Reshaping a nanobody against a Pantoea XRE family regulator

The surface this nanobody covers is a patch of helices and loops on an XRE family transcriptional regulator from an unclassified Pantoea. It combines acidic side chains with a mostly nonpolar stretch that includes a tryptophan and, nearby, a histidine. All structures and binding outcomes here are computed predictions, not measurements.

Target sequence: MDGHTSPARFLAYLLTEHDISETQLCDRCGLDSDIAWAFLAGHLPVTQTLAEQLGTVFHSPGFWLTRQAIWMRARSDADAQAGCDGTPPC

Starting nanobody: QVQLVESGGGSVQAGGSLRLSCAASGVELNELFVGWFRQAPGKQREFVAAIGRKGDTEYYADSVKGRFTITRDNAKNTMYLQMDSLKPEDTAVYYCNALFQLSIGAYLKYWGQGTQVTVSS

Modelled complex:
Amino acid sequence: MDGHTSPARFLAYLLTEHDISETQLCDRCGLDSDIAWAFLAGHLPVTQTLAEQLGTVFHSPGFWLTRQAIWMRARSDADAQAGCDGTPPC
Amino acid sequence: QVQLVESGGGSVQAGGSLRLSCAASGVELNELFVGWFRQAPGKQREFVAAIGRKGDTEYYADSVKGRFTITRDNAKNTMYLQMDSLKPEDTAVYYCNALFQLSIGAYLKYWGQGTQVTVSS
């Protein structure tokens, strides 16, 4: 799979694929509901804590951290192609 | 009308401490998912810390975990970021951020104007 799919969008895919509700996600992974919806909305990065929580159910903690790193690199490459100095658009 | 106003920024030496405040008006802070982001010149804006409405769950970027503490005082309608053991790489404009949840994937977003933090070595 390409590096352009954010970790949040990938999690949303997994929830749909496995017919898991946001409530079930929170219960199974031990997630705060506010953190879960903010993450799924694309506002929060994968942190070590979130990676460990998601990795208990989906893949592994390392998987989520790696996916975050790949996503961040892909966005940085797009900025470099546009002549940006690494500053995201406002 | 909702406003978020940051304060408490300034200059400190490495190893020092600062406390940032974010005062909310036009909305009750306990109805919002609130947090802090920061942006250094020439870098992407990055997440720093957040605290949930319910249960007071705290979430931190890995680069600040153990050094920064986010708290919320609903009586003062104010959120705080206690920053300890500051490093030169913490130099940035810090923005208060708040989200009001409408539904899954939908929200109203509010930003403050930012406060400068400068850490000298």
């Amino acid at each position: 799979m390409d590096g352009h799919t954010s970790p949040a969008r990938f999690l949303a895919y997994l929830l749909t694929e496995h017919d898991i509700s946001e409530t079930q996600l929170c219960d199974r992974c031990g997630l705060d509901s506010d953190i879960a919806w903010a993450f799924l909305a694309g506002h929060l990065p994968v942190t070590q804590t979130l990676a460990e929580q998601l990795g208990t159910v989906f893949h592994s903690p390392g998987f989520w951290l790696t996916r975050q790193a790949i996503w961040m690199r892909a966005r940085s490459d797009a900025d470099a192609q546009a002549g940006c100095d690494g500053t995201p658009p406002c | 009308q909702v406003q978020l106003v940051e304060s408490g920024g300034g200059s400190v030496q490495a190893g020092g401490s600062l406390r940032l405040s974010c005062a909310a008006s036009g909305v009750e802070l306990n109805e919002l998912f609130v947090g802090w982001f920061r942006q250094a010149p020439g870098k992407q804006r990055e997440f720093v810390a957040a605290i949930g409405r319910k249960g007071d769950t705290e979430y931190y970027a890995d680069s600040v975990k153990g050094r920064f503490t986010i708290t919320r005082d609903n009586a003062k309608n104010t959120m705080y970021l206690q920053m300890d053991s500051l490093k030169p790489e913490d130099t940035a404009v810090y923005y208060c951020n708040a989200l009001f949840q409408l539904s899954i994937g939908a929200y109203l977003k509010y930003w403050g104007q930012g406060t400068q933090v400068t850490v000298s070595s």

Numbering runs sequentially along each chain and follows no antibody scheme. At the start, the binder's CDR1 loop lies against target I35, W37 and A38, CDR2 faces D32 and D34, and CDR3 meets W37, A41 and H43. The framework reaches the target between L44 and T49. Each candidate is built from the running best, initially this starting design, and compared with it.

Q: The first candidate carries Y59V and I104F. Binder Y59 in CDR2 rests on target I35, while I104 in CDR3 grazes target E22. Is it predicted to bind more tightly or more loosely?

A: More loosely, so the starting design stays. V59 still meets I35, and F104 makes no lasting contact. Valine may cover this surface less well than tyrosine, though either replacement could be responsible.

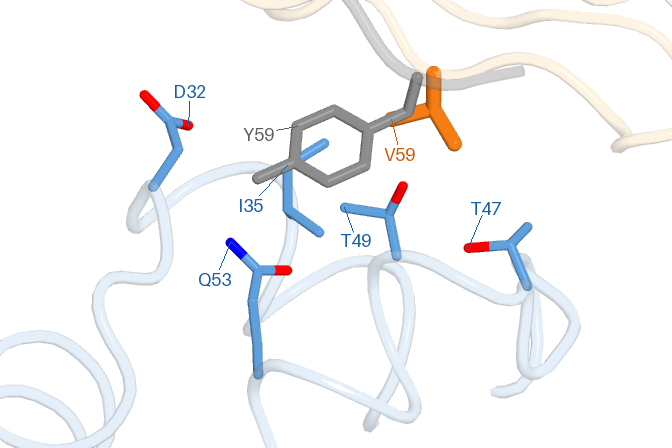
Y59V is shown near target I35, T49 and Q53, with the old side chain gray, the new one orange and target residues blue. Dashes in these pictures mark polar contacts in a single prediction; only those that persist from model to model count as bonds in the text.

Q: Binder K54 in CDR2 brushes target D34, and K109 in CDR3 brushes target H43. Do K54R and K109N give a better predicted binder?

A: Yes, and this becomes the running best. R54 lightly touches target D32, and N109 stays at the edge of H43. The pose shifts: binder F47 reaches target T47, binder Y59 reaches T49, and binder R53 hydrogen-bonds to S33. Binder T57 and D62 lose hold of target D32 and T47, respectively. The gain may come from this reseating, since the new side chains touch so little.

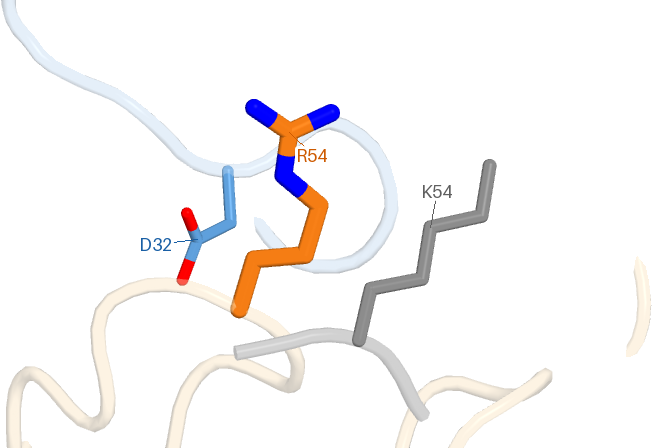
K54R is shown beside target D32.

Q: In CDR3, binder N97 hydrogen-bonds to target H43, while Y107 lies against target W37 and A41 and bonds to the W37 backbone. Is N97Y with Y107G an upgrade or a downgrade?

A: A large predicted downgrade, with no reliable pose, and both are dropped. Glycine removes a contacting ring, and tyrosine may be too bulky for the asparagine's place.

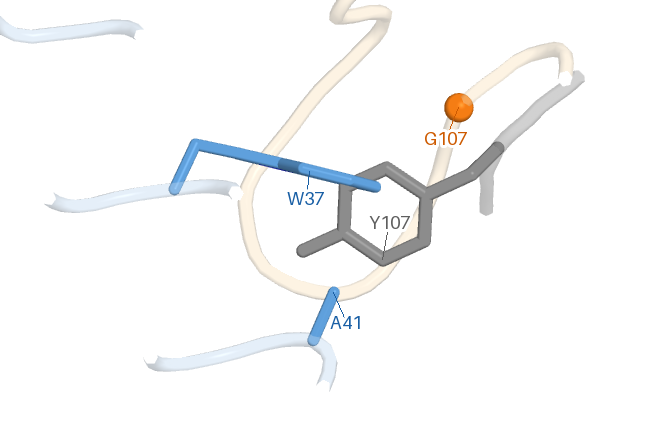
Y107G is shown with target W37 and A41.

Q: N97L and L99S replace the binder's hydrogen-bond partner for target H43 and a CDR3 leucine resting on target A38 and H43. Is the pair expected to enhance affinity, reduce it or leave it alone?

A: To reduce it greatly, so the running best stands. No dependable pose emerges. Leucine's side chain cannot hydrogen-bond and serine offers little nonpolar surface, so both plausibly loosen the fit around H43.

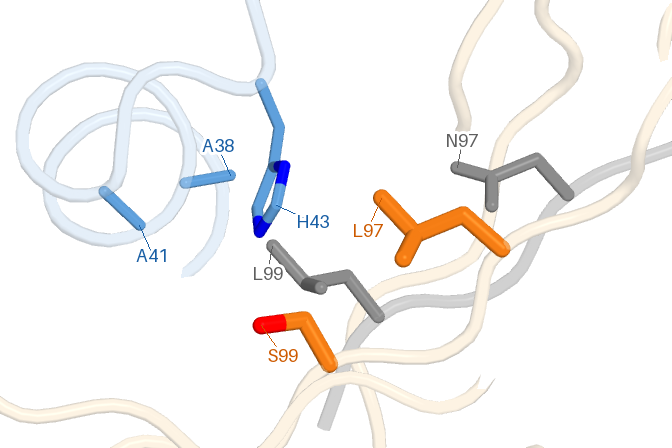
L99S and N97L are shown with target A38, A41 and H43.

Q: Binder D56 in CDR2 only skims target D32, as N109 does target H43. With D56N and N109L, is modelled binding tighter or looser?

A: Neither; it is about the same, and the pair is not kept. L109 and binder N97 now both press against H43, but the added contact brings no evident benefit.

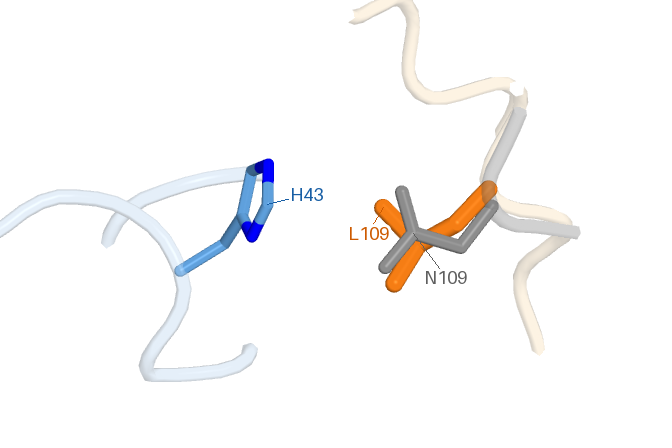
N109L is shown beside target H43.

Q: Binder G52 in CDR2 sits just within reach of target D32, D34 and I35, and N97 bonds to target H43. Is the candidate with G52R and N97D predicted to be the better binder?

A: No, far worse, and it is set aside without a credible pose. Arginine might suit the nearby acids in charge yet lack room where glycine sat. Aspartate also puts a charge in place of the amide facing H43.

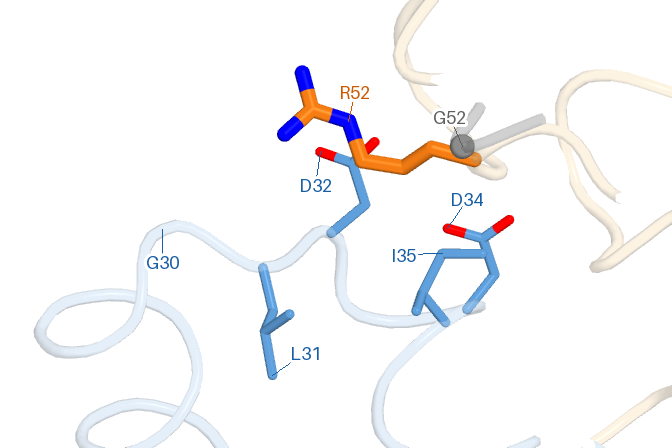
G52R, laid onto the earlier design's pose, is shown with target D32, D34 and I35.

Q: Binder R53 in CDR2 hydrogen-bonds to target S33 and lies against D34, with a backbone bond there too. Binder Y59 touches target I35, T49, L50 and Q53, and hydrogen-bonds to Q53. Are R53E and Y59W an upgrade or a downgrade?

A: A steep predicted downgrade, so neither is kept. The pose is too uncertain to read. Glutamate may be repelled by the target's aspartates, and tryptophan may not fit where tyrosine does.

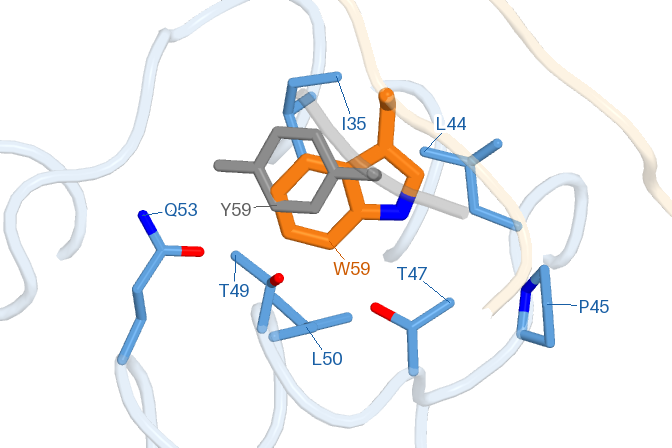
Y59W is shown among target I35, T49, L50 and Q53.

Q: In CDR3, binder L99 contacts target A38 and H43, and Q101 leans on target W37. How should L99F with Q101R be classed for affinity?

A: As affinity-enhancing in the prediction, and both join the running best. F99 keeps the leucine's contacts and adds target A41. R101 stays on W37 and forms a salt bridge with target E22. The ring probably fills the space over the small alanines, while arginine supplies both reach and a complementary charge. Their shares of the gain cannot be separated.

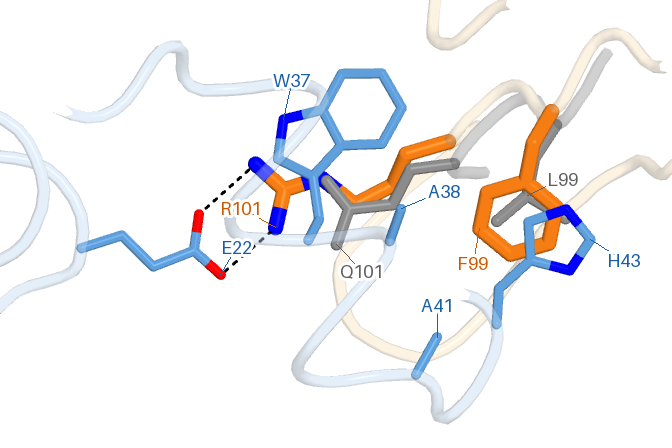
L99F and Q101R are shown with target E22, W37, A38, A41 and H43.

Q: Binder G52 grazes target D32, D34 and I35. Binder R53 now has a backbone bond to D32, a hydrogen bond to S33 and contact with D34. Do G52S and R53M tighten or loosen predicted binding?

A: They tighten it, and both are carried forward. S52 hydrogen-bonds to D32 and nestles against D32 and I35. M53 lies along D34, with a backbone bond to it. A small hydroxyl side chain seems to suit position 52, and position 53 apparently can do without a positive charge.

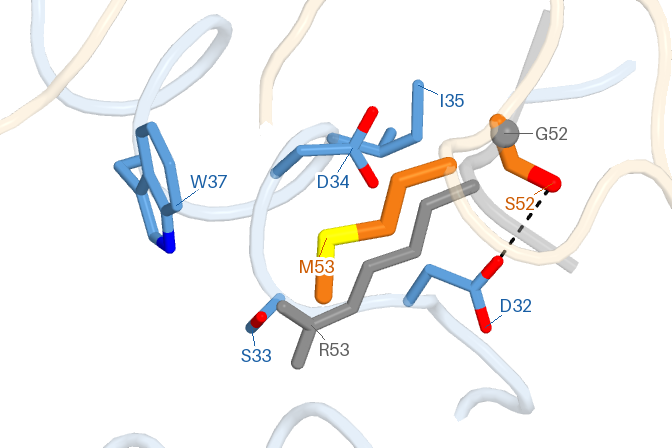
R53M and G52S are shown with target D32, S33, D34 and I35.

Q: Binder D56 now sits near the like charge of target D32, while Y59 spans target I35, T49, L50 and Q53. Do D56Q and Y59G make a better predicted binder?

A: No, a much worse one, and the running best holds. Q56 only skims D32, and G59 only skims target T47. The pose shifts, and binder R54 loses the salt bridge, backbone bond and close contact it has by now formed with D32. Losing the tyrosine probably outweighs any relief of repulsion.

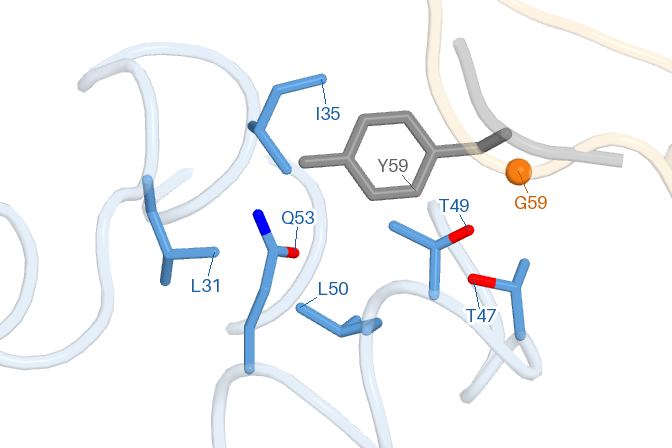
Y59G is shown with target I35, T47, T49, L50 and Q53.

Q: In CDR1, binder L32 brushes target D34 and W37, and F33 sits against target I35, A38, H43 and L44. Is L32S with F33Y an upgrade or a downgrade?

A: A large computed downgrade, and it is discarded. Y33 keeps the same partners, and S32 brushes only D34. Binder Y107 gains contact with W37, while binder R54 loses its backbone bond to target D32. These modest changes do not explain so large a drop, though burying a hydroxyl could be costly.

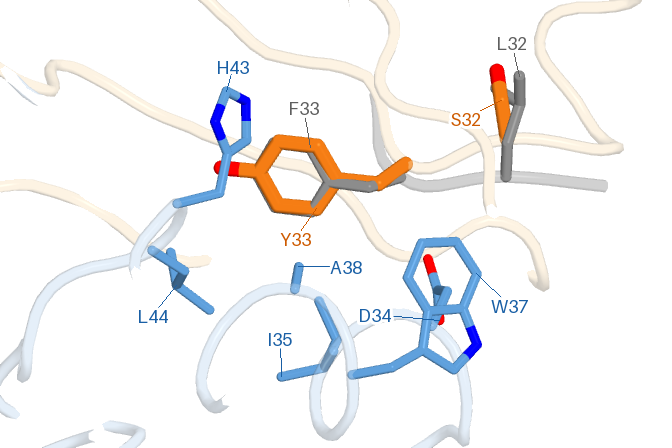
F33Y and L32S are shown with target D34, I35, W37, A38, H43 and L44.

Q: Binder T57 in CDR2 lightly touches target T49 and Q53, and Y107 rests on target A41. Are T57V and Y107R enhancing, reducing or neutral for predicted affinity?

A: Reducing, so neither stays. V57 meets target D32 and I35, and R107 adds a hydrogen bond to the A41 backbone. In the shifted pose, binder F33 gains target D34 and W37, but binder S52 trades its hold on D32 for contact with D34, and binder F47 leaves T47. The new contacts seem not to repay those lost.

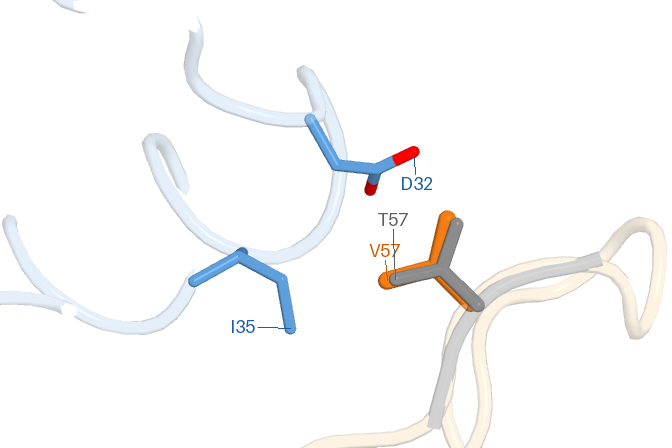
T57V is shown with target D32 and I35, with the old binder laid onto the new pose.

Q: In CDR2, binder I51 grazes target D34, while R54 holds target D32 through a salt bridge, a backbone bond and close contact. With I51V and R54Y, is binding expected to be tighter or looser?

A: Looser, leaving the running best unchanged. V51 has no steady partner. Y54 still lies against D32 but makes neither polar link, which is the likely cost.

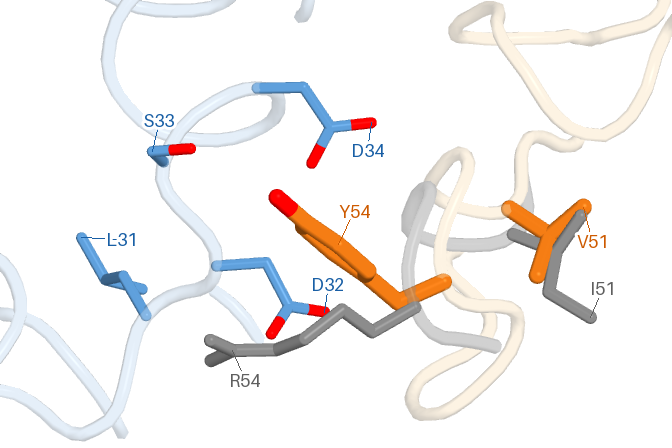
R54Y and I51V are shown with target L31, D32, S33 and D34.

Q: Binder N97 bonds to target H43, and R101 pairs with target E22 while lying on W37. Is the candidate with N97T and R101Y predicted to bind better?

A: No, far worse, and it is dropped. Y101 touches target W37, A38 and H43 and hydrogen-bonds to H43, but the salt bridge is gone. T97 has no stable contact, and binder R54 loses its backbone bond to target D32. The tyrosine apparently cannot make up for the lost polar links.

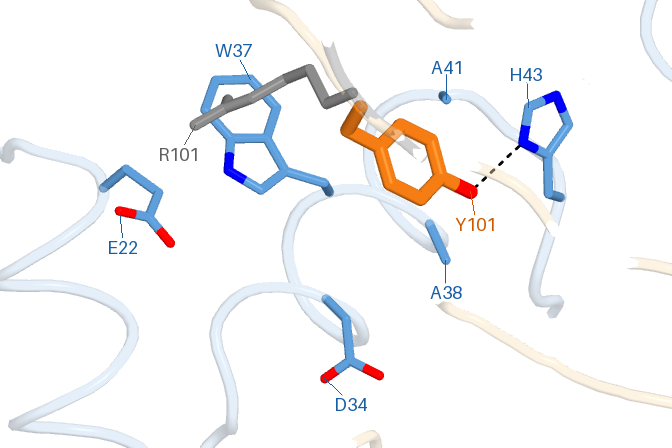
R101Y is shown with target E22, W37, A38 and H43.

Q: Binder L32 skims target D34 and W37, and F33 covers target I35, A38, H43 and L44. Are L32F and F33W an upgrade or a downgrade?

A: A predicted downgrade, and neither is kept. W33 adds D34 and W37 to its partners, while F32 has no steady contact. Binder framework residue W111 leaves H43, and binder R54 loses its backbone bond to target D32. The larger ring may gain its contacts by displacing others.

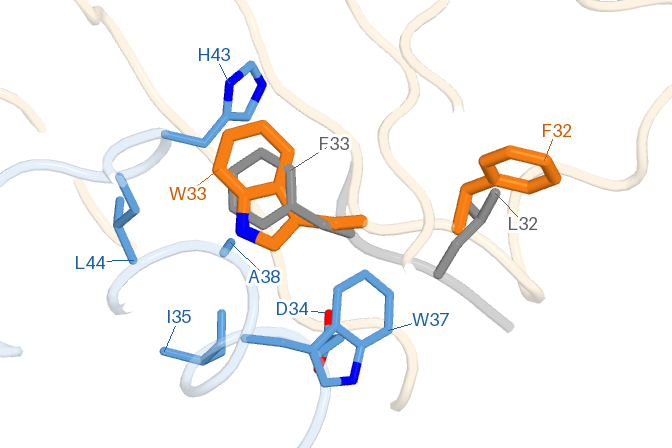
F33W and L32F are shown with target D34, I35, W37, A38, H43 and L44.

Q: F33K and R54S replace the binder's ring on target I35, A38, H43 and L44 and its salt bridge to target D32. How does this pair class for predicted affinity?

A: As strongly reducing, so it is not adopted. K33 touches target D34, I35 and A38 but not H43 or L44. S54 hydrogen-bonds to D32, and binder D56 no longer crowds that acid. Lysine probably suits this largely nonpolar patch poorly, and serine cannot supply the charge pairing.

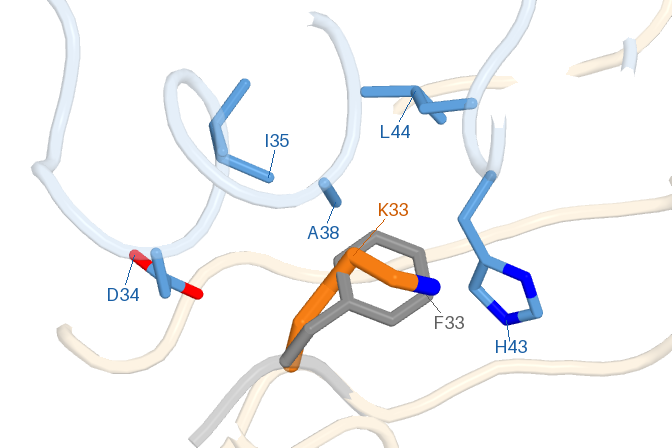
F33K is shown with target D34, I35, A38, H43 and L44.

The best design overall carries G52S, R53M, K54R, L99F, Q101R and K109N. It is predicted to bind far better than the start, with a confidently modelled interface.

Final nanobody: QVQLVESGGGSVQAGGSLRLSCAASGVELNELFVGWFRQAPGKQREFVAAISMRGDTEYYADSVKGRFTITRDNAKNTMYLQMDSLKPEDTAVYYCNAFFRLSIGAYLNYWGQGTQVTVSS

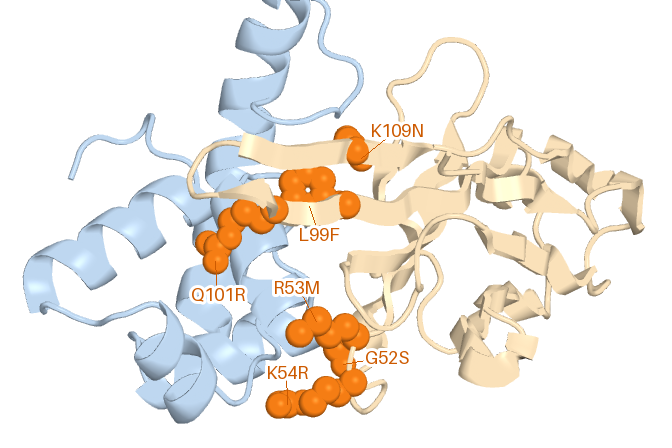
The whole final complex is shown with the target pale blue, the binder pale orange and side chains that differ from the start as orange spheres.

Because replacements come in pairs, lessons about single positions are inferences. The predictions favor an aromatic core on the binder: phenylalanine at 33 and 99 around target A38 and H43, tyrosine at 59 between target I35 and Q53, and tyrosine at 107 on target A41. Framework residues F37, F47 and W111 add contact along target H43 to T47.

Around that core, they favor matched polar partners: a small serine at binder position 52 and arginine at 54 for target D32, arginine at 101 for target E22, and asparagine at 97 for target H43. Methionine serves at 53, and 109 appears tolerant. They disfavor candidates that resize or replace binder F33, Y59 or Y107, give up N97, put bulk at 52 or an acid at 53, or exchange either salt bridge for a neutral contact.